# Reading an Interface: A Nanobody on a BON Domain

The target is a BON domain-containing protein from Pontibacter.

Target, numbered sequentially: MGKRQIRIYRNQLADHLPDLLQQLTVQVVLRNRVVVQGVLQHVSVQELELLDGRRHKHTIPVPEVEEVIYDIEAPY

Starting nanobody, also numbered sequentially: EVQLVESGGGQVETGGSLRLSCQASGSTDSINRMAWFRQRPGKEREFVATIEVKYGSTTYGSSVKGRFTISRDNAKSTVYLQMNSLKPEDTAVYYCYAFSDTRKSWGQGTQVTVSS

The predicted pose of the binder on its target:
């Protein structure tokens, strides 16, 4: 029983908003390969907003997202 | 620290309505969203609804969408869950959650029982 990493690709985001809204911290991988890790502040079909560890706010349009990653505990 | 106290639970007939309340206190300035989860008998906790503090945006679980409404009173740090068209499957302990910059917090829960 261990932690499991979940990856949600851009074209899947709309279907998985409830899952994202259950998470505190996520990693957002941008199409330009930049990774932003932070506390999820806002989630919509248009954009994501994160507060990173240095307390900087990142507003990321969904078209710039490649995938969103978070960890969950395995259910079993 | 944030403390959450749920209220408004009780018994109601199928098809009835109930309104839950959750009062947040303590370090409430850091809360960026509040949510309702529920735990049905023998099941794990499941997502019900969430509301973002800053933007007011709401999201619902598929089993409650169209029947339940989450809302917030900004002045009182209070979140509500209006539950309409209740079904026996909605019988559960309902928990209020708050998400801050550093942690998730939740209350002790309030029982909702929907009779046939």
């Amino acid at each position: 029983m261990g932690k499991r990493q979940i990856r949600i690709y851009r074209n899947q985001l709309a279907d998985h908003l409830p899952d994202l809204l259950q998470q505190l911290t996520v990693q957002v991988v941008l199409r330009n390969r930049v990774v932003v890790q932070g506390v999820l502040q806002h989630v919509s079909v248009q954009e994501l907003e994160l507060l990173d560890g240095r307390r900087h706010k990142h507003t990321i349009p969904v078209p710039e997202v490649e995938e969103v990653i978070y960890d969950i505990e395995a259910p079993y | 620290e944030v403390q959450l106290v749920e209220s408004g639970g009780g018994q109601v007939e199928t098809g009835g309505s109930l309104r839950l309340s959750c009062q947040a206190s303590g370090s409430t300035d850091s809360i960026n969203r509040m949510a309702w989860f529920r735990q049905r008998p023998g099941k794990e906790r499941e997502f019900v609804a969430t509301i973002e503090v800053k933007y007011g945006s709401t999201t619902y679980g598929s089993s409650v969408k169209g029947r339940f409404t989450i809302s917030r009173d900004n002045a009182k740090s209070t979140v509500y869950l209006q539950m309409n068209s209740l079904k026996p499957e909605d019988t559960a302990v309902y928990y209020c959650y708050a998400f801050s910059d550093t942690r998730k917090s939740w209350g002790q829960g309030t029982q909702v029982t929907v009779s046939s």

All structures and all effects on binding described here are calculated; none has been measured.

## CDR2 and the tip of CDR3

The first step makes two replacements, K54Y in CDR2 and S100T in CDR3. Lys54 sits close to the target's Lys57, a pairing of like charges, while Ser100 only grazes the target's Leu24 and Val39. The pair ranks worse than the starting design, which remains the best design so far. Neither new side chain has a reliable predicted position, so the contacts don't explain the result, and the two effects can't be separated.

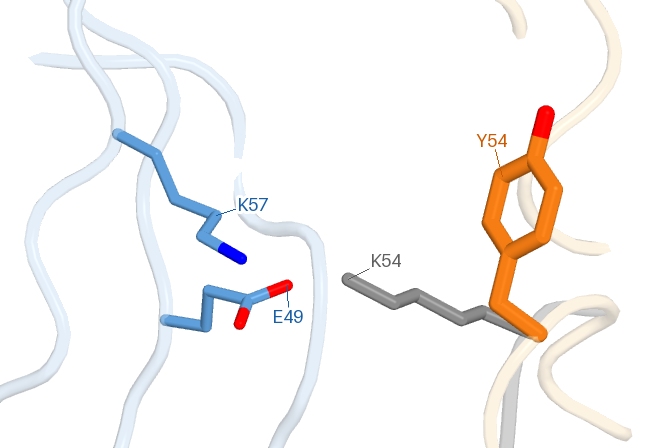
K54Y laid onto the earlier design's pose, with the old side chain in gray, the new one in orange and the target's Glu49 and Lys57 in blue. These views use one predicted model apiece and draw its polar contacts as dashes; the text goes by what most predictions agree on, which may be fewer bonds.

The next step is F99N, in CDR3. Phe99 lays its aromatic ring against the target's Gln22 and Leu24. The replacement is predicted to diminish binding by a wide margin, and Phe99 stays. Asn99 can't be placed with confidence. A likely reason is size: asparagine is much smaller than phenylalanine and covers less of the surface that the ring covered.

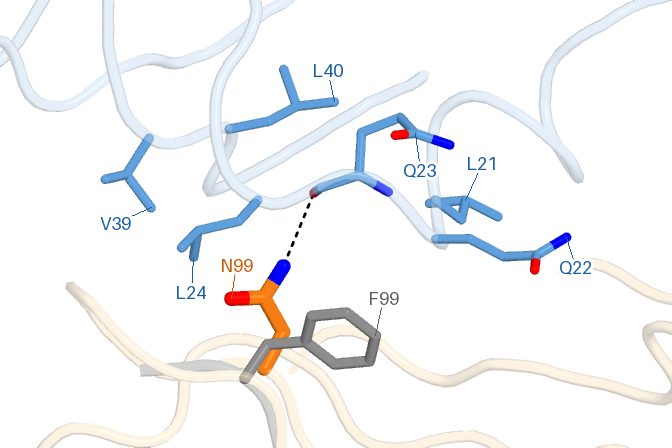
F99N in close-up, with the target's Gln22, Leu24 and neighboring residues.

T102F then tests a large aromatic side chain elsewhere in CDR3. Thr102 has only a slight contact with the target's Leu24. The design ranks worse, so Thr102 is kept. The model gives no dependable position for Phe102. Perhaps the added bulk is hard to accommodate, but no contact confirms it.

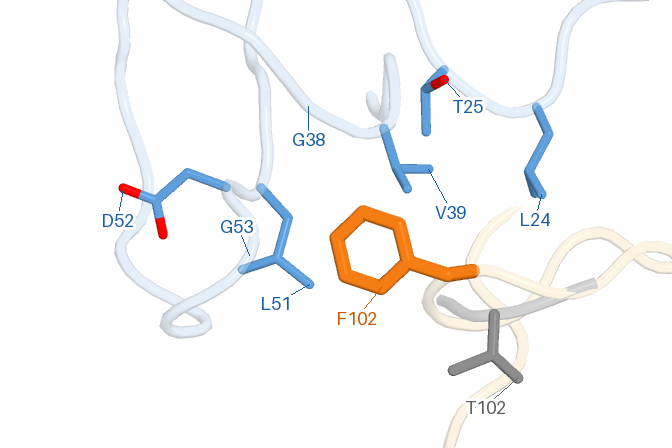
T102F in close-up, with the target's Leu24, Val39, Leu51 and nearby loop residues.

## CDR1 meets CDR2

Two replacements come together in this step: N32R in CDR1 and T59S in CDR2. Asn32 rests against the target's Gln41, and Thr59 against Pro18 and Leu21 of the target's helical region. Together they are predicted to diminish binding, and the best design so far is unchanged. Neither Arg32 nor Ser59 is confidently placed. Serine lacks threonine's methyl group and so offers less apolar surface to Pro18 and Leu21, which may contribute, but the step can't say which replacement matters more.

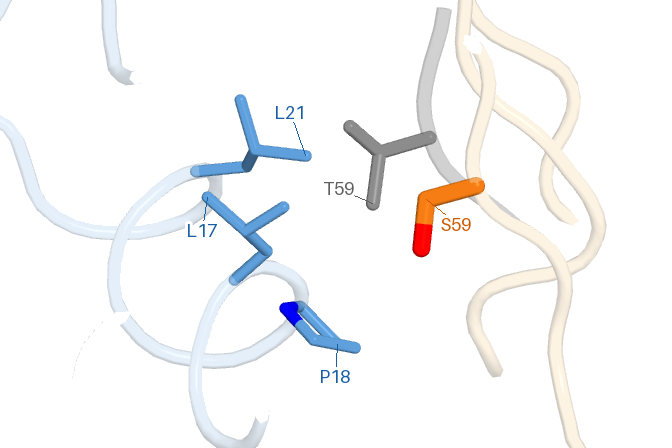
T59S in close-up, with the target's Leu17, Pro18 and Leu21.

Y55E changes a central CDR2 residue. Tyr55 packs against the target's His42 and Glu49 and also hydrogen-bonds to Glu49. With glutamate there the design ranks far worse, and Tyr55 stays. No firm contacts can be read for Glu55. The probable cause is the loss of the aromatic ring, perhaps made worse by a second negative charge near the target's Glu49.

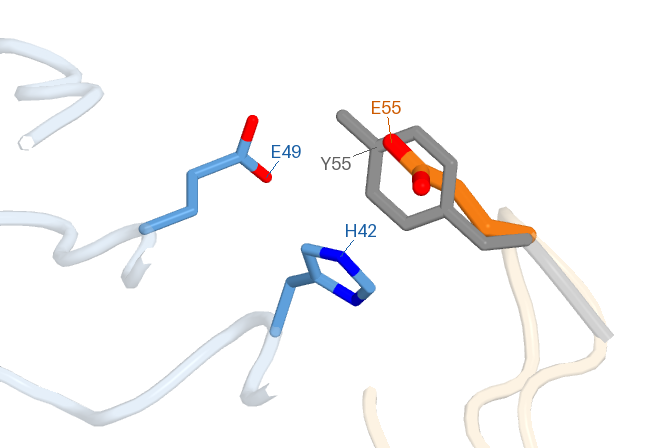
Y55E laid onto the earlier design's pose, with the target's His42 and Glu49.

At position 32 in CDR1, the next step is N32H, made alone. Asn32 still packs on the target's Gln41. This replacement is predicted to boost binding, and it is carried forward. His32 keeps the contact with Gln41 and adds one with Val39, both on the target's strands. The larger, aromatic side chain plausibly covers more of this surface than asparagine did.

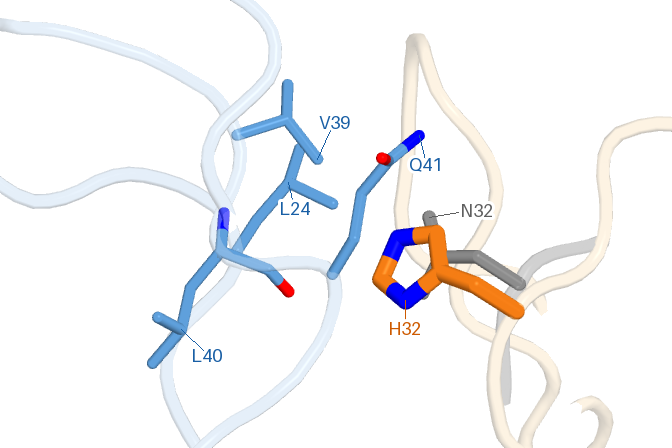
N32H in close-up, with the target's Val39, Gln41 and adjacent residues.

## The strand contact at Glu52 and the edge of CDR3

This step pairs E52S in CDR2 with R103V in CDR3. Glu52 packs on the target's His42, hydrogen-bonds to it, and forms another hydrogen bond to the backbone of Val43. Arg103 makes only marginal contact with the target's Leu24. The double replacement ranks far worse and is not kept. Neither new residue has a trustworthy position. Serine is shorter and uncharged, so it probably can't replace all that Glu52 does, though the share owed to R103V remains unknown.

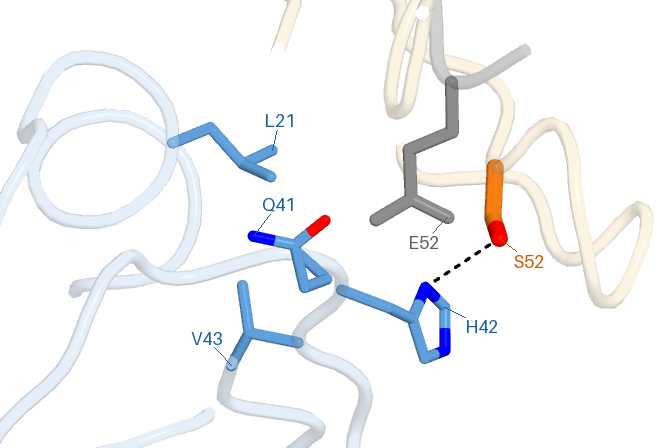
E52S in close-up, with the target's His42, Val43 and neighboring residues.

T59L and F99N are combined next, spanning CDR2 and CDR3. Thr59 packs on the target's Pro18 and Leu21, and Phe99 on its Gln22. The pair is predicted to diminish binding strongly, so both original residues remain. Here the new contacts are visible: Leu59 packs on the target's Leu17, and Asn99 hydrogen-bonds to the backbone of Gln23. The binder's Tyr97 gains a hydrogen bond to the backbone of Gln22, while its Arg33 loses one to the backbone of Gln23. The outcome agrees with F99N alone, where asparagine's small size is the likely weakness; the effect of T59L is not isolated.

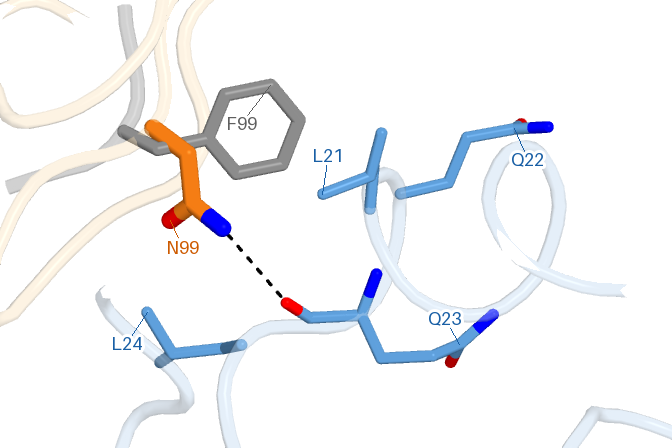
F99N in close-up, in the design that also carries T59L, with the target's Leu21, Gln22, Gln23 and Leu24.

Y55R returns to the middle of CDR2. Tyr55 still packs on the target's His42 and Glu49 and hydrogen-bonds to Glu49. The arginine variant ranks far worse, and tyrosine is retained. Arg55 has no confident placement. Its positive charge is opposite to that of Glu49, yet this doesn't rescue the design, which suggests that the aromatic ring matters more here than charge pairing.

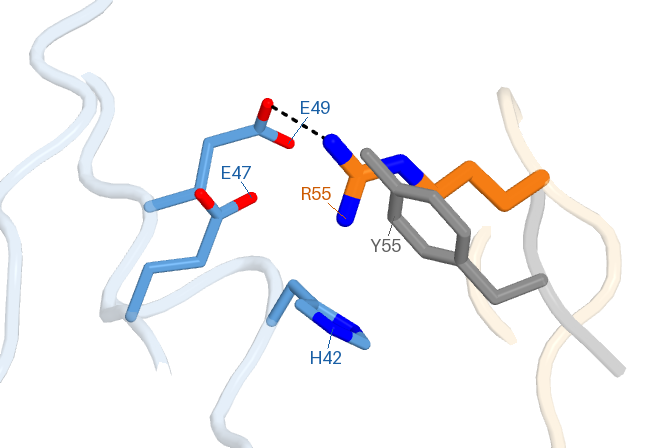
Y55R in close-up, with the target's His42, Glu47 and Glu49.

## The rim of CDR3

S100K puts a long, charged side chain at a CDR3 position where serine just brushes the target's Leu24 and Val39. The replacement is predicted to diminish binding by a large amount, and Ser100 stays. Lys100 can't be located reliably. A positive charge near two apolar residues is a plausible drawback.

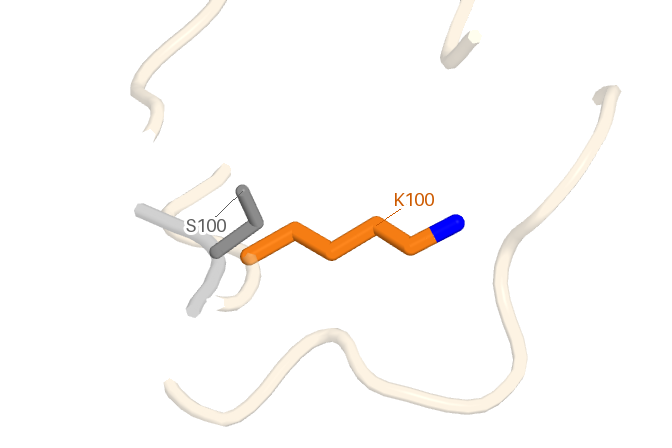
S100K in close-up, where no target residue lies close enough to be drawn.

R103Y, also in CDR3, replaces an arginine whose only contact is a light one with the target's Leu24. The design ranks worse, and Arg103 remains. Tyr103 touches Leu24 just as lightly, while the binder's His32 loses its packing on the target's Val39. That lost contact may contribute, but the contacts at position 103 itself explain little.

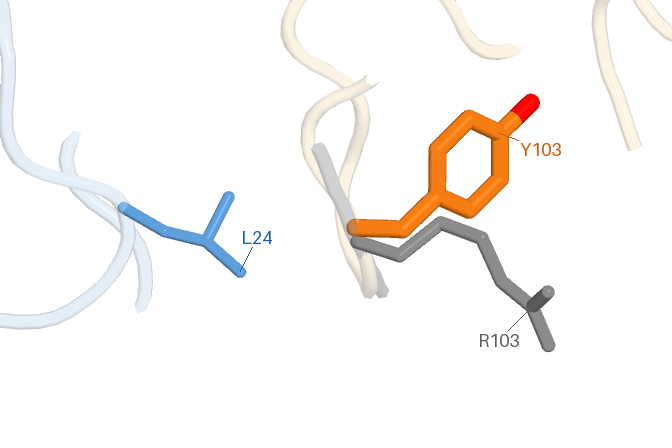
R103Y in close-up, with the target's Leu24.

## The leucine patch beneath CDR1

R33Y changes the second CDR1 position that faces the target. Arg33 hydrogen-bonds to the backbone of the target's Leu21, Gln23 and Leu40, and packs on Leu21. Despite the number of those bonds, tyrosine is predicted to boost binding here, and R33Y joins the best design so far. Tyr33 packs on the target's Leu17 and Leu21 and hydrogen-bonds to the backbone of Val43.

Other contacts shift as well. The binder's Tyr97 gains a hydrogen bond to the backbone of Leu21, and Phe99 now packs on Leu21 and Val39. In exchange, His32 loses Val39, Glu52 loses its bond to the backbone of Val43, and Tyr55 no longer packs on Glu49. An aromatic ring probably suits the leucines better than a charged side chain does.

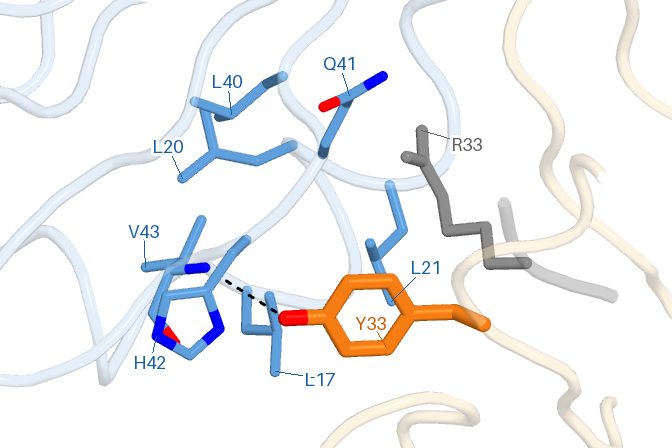
R33Y in close-up, with the target's Leu17, Leu21, Val43 and surrounding residues.

## Along CDR3

S100M and R103P are made together. Both original residues have only faint contacts, Ser100 with the target's Leu24 and Val39, Arg103 with Leu24. The pair ranks far worse, and neither replacement is kept. The predicted positions of Met100 and Pro103 are too uncertain to interpret. Proline restricts the backbone and may disturb the loop, but the step doesn't show which change does the harm.

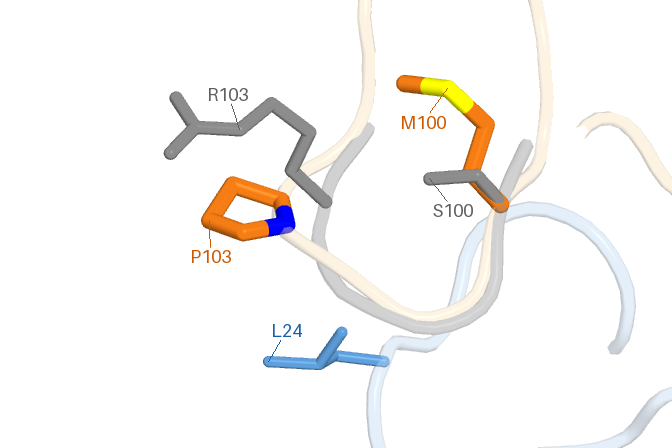
S100M and R103P in close-up, with the target's Leu24.

F99Q and K104R form the next pair. Phe99 packs on the target's Leu21, Leu24 and Val39, while Lys104 packs on Gln22 and hydrogen-bonds to its backbone. Together they are predicted to boost binding, and both are carried forward. Gln99 keeps Leu21 and gains a hydrogen bond to the backbone of Leu40, giving up Leu24 and Val39. Arg104 retains the contacts of Lys104 and extends its packing to Gln23 and Leu24. Arginine's larger side chain may help to make up the packing lost at position 99, but neither replacement can be credited on its own.

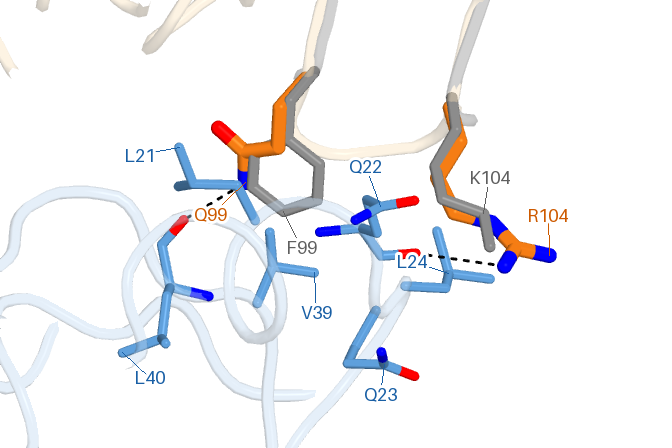
F99Q and K104R in close-up, with the target's Leu21, Gln22, Gln23, Leu24, Val39 and Leu40.

Y97H and R103G follow. Tyr97 packs on the target's Leu21 and Gln22 and hydrogen-bonds to the backbone of Leu21; Arg103 has its usual light touch on Leu24. The double variant ranks worse, leaving the best design so far as it was. His97 retains only faint contact with Leu21 and Gln22, and Gly103 still grazes Leu24. Tyr33 gains packing on the target's Leu17, but Tyr55 loses its hydrogen bond to Glu49. Histidine's smaller ring may account for the weaker contact at position 97, though the two replacements remain entangled.

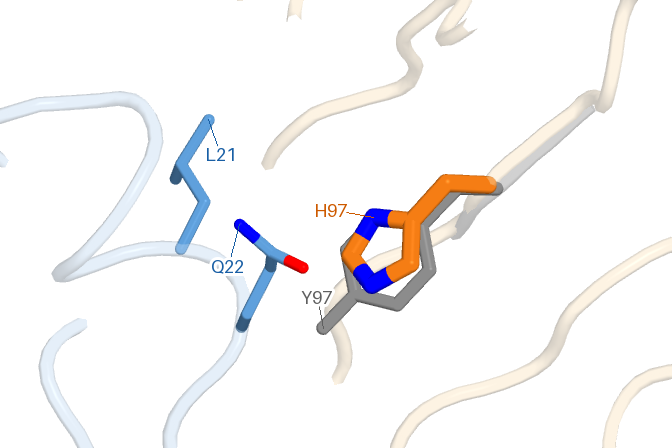
Y97H in close-up, with the target's Leu21 and Gln22.

## The tyrosines of CDR1 and CDR2

Y33S and Y55K alter two tyrosines at once. Tyr33 packs on the target's Leu21 and hydrogen-bonds to the backbone of Val43; Tyr55 packs on His42 and hydrogen-bonds to Glu49. The design ranks far worse, and both tyrosines stay. Neither Ser33 nor Lys55 is placed with confidence. Both replacements remove an aromatic ring, which is a likely cause, but their separate costs are not resolved.

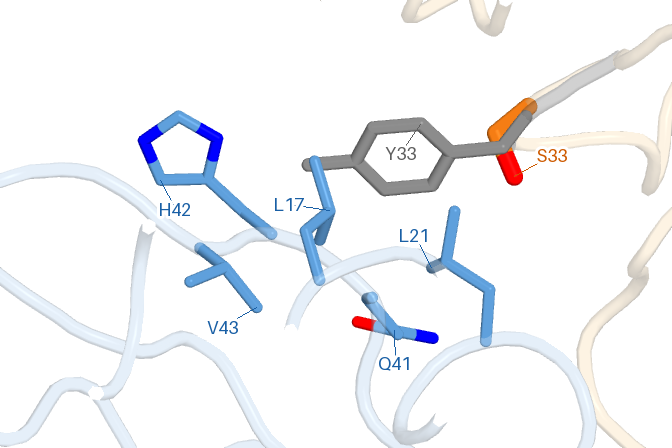
Y33S laid onto the earlier design's pose, with the target's Leu17, Leu21, Val43 and nearby strand residues.

Y55K is then made alone, with Tyr55 in the same contacts with the target's His42 and Glu49. It is predicted to diminish binding strongly, so tyrosine is kept. Lys55 has no dependable position. As with arginine, a positive charge near Glu49 doesn't appear to compensate for the missing ring. This replacement is costly by itself, so the preceding pair says little about Ser33.

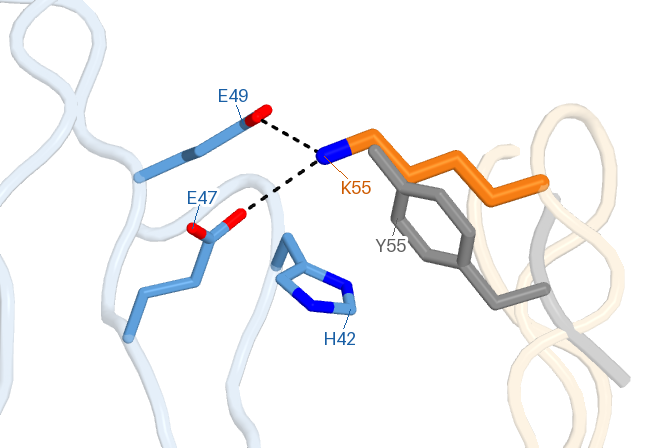
Y55K in close-up, with the target's His42, Glu47 and Glu49.

## CDR2 and the core of CDR3

T59V and Y97I are paired in this step. In the best design so far, Thr59 has only a slight contact with the target's Leu17, while Tyr97 packs on Leu21 and Gln22 and hydrogen-bonds to the backbone of Leu21. The combination ranks far worse and is set aside. Both new side chains lack a reliable position. Isoleucine's side chain can't form tyrosine's hydrogen bond, a plausible part of the loss, but T59V may contribute too.

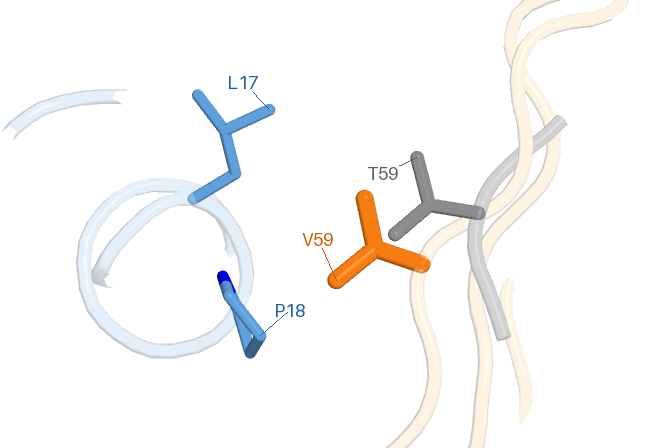
T59V in close-up, with the target's Leu17 and Pro18.

Y97R and Q99V change two neighboring CDR3 contacts. Tyr97 has the same role as before, and Gln99 packs on the target's Leu21 and hydrogen-bonds to the backbone of Leu40. The pair is predicted to diminish binding by a wide margin, and the earlier residues remain. Arg97 hydrogen-bonds to the target's Gln22 but loses the other contacts of Tyr97. Val99 still packs on Leu21 without the bond to Leu40. Elsewhere in the binder, Thr50 loses Leu21, Tyr55 loses its bond to Glu49, and Asp101 loses Leu51. Valine's apolar side chain can't hydrogen-bond as glutamine's does, but the effects of the two replacements can't be divided.

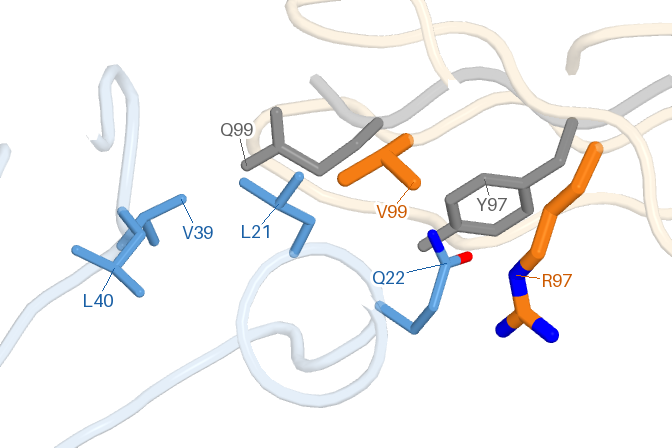
Y97R and Q99V in close-up, with the target's Leu21, Gln22, Val39 and Leu40.

The overall best design carries N32H, R33Y, F99Q and K104R, and it ranks far better than the starting nanobody.

Final design: EVQLVESGGGQVETGGSLRLSCQASGSTDSIHYMAWFRQRPGKEREFVATIEVKYGSTTYGSSVKGRFTISRDNAKSTVYLQMNSLKPEDTAVYYCYAQSDTRRSWGQGTQVTVSS

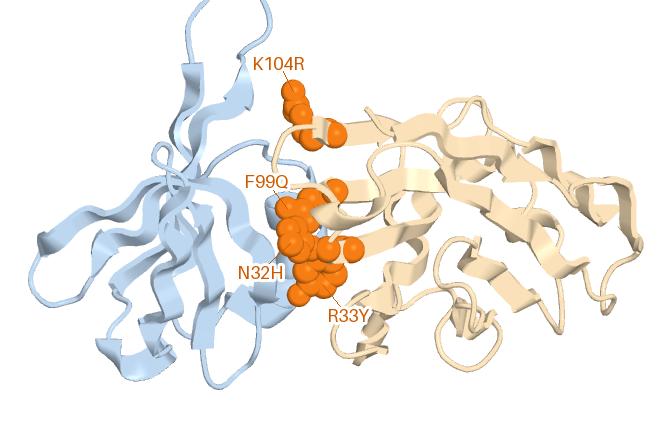
The whole final complex, with the target in pale blue, the binder in pale orange and the side chains that differ from the start as orange spheres.

## What this target wants from a binder

The predictions favor aromatic side chains at two binder positions above all. Tyr55 meets the target's His42 and Glu49, and glutamate, arginine and lysine each rank far worse there when tried alone. Tyr33 lies on the target's Leu21 and outranks arginine; serine was tried only alongside a costly change. At position 32, histidine is favored over asparagine, keeping contact with Gln41.

In CDR3, Tyr97 appears to need both its ring and its hydrogen bond to the backbone of Leu21. All three replacements there rank worse, but always with a partner. At position 99, asparagine fares badly even alone. Glutamine does well together with Arg104, which spreads over the target's Gln22, Gln23 and Leu24, so these two are best treated as a pair. Glu52, which bonds to His42, is worth keeping, although its only replacement was also tested in company.

The rim calls for restraint. The predictions favor a small serine at position 100, with lysine clearly poor, and threonine at 102 over phenylalanine. Arg103 touches little, yet tyrosine ranks worse there, and valine, proline and glycine appear only in losing pairs. Thr59 also survives every trial, but never in isolation. Lys54 remains near the target's like-charged Lys57, and whether a different residue would help there is still open.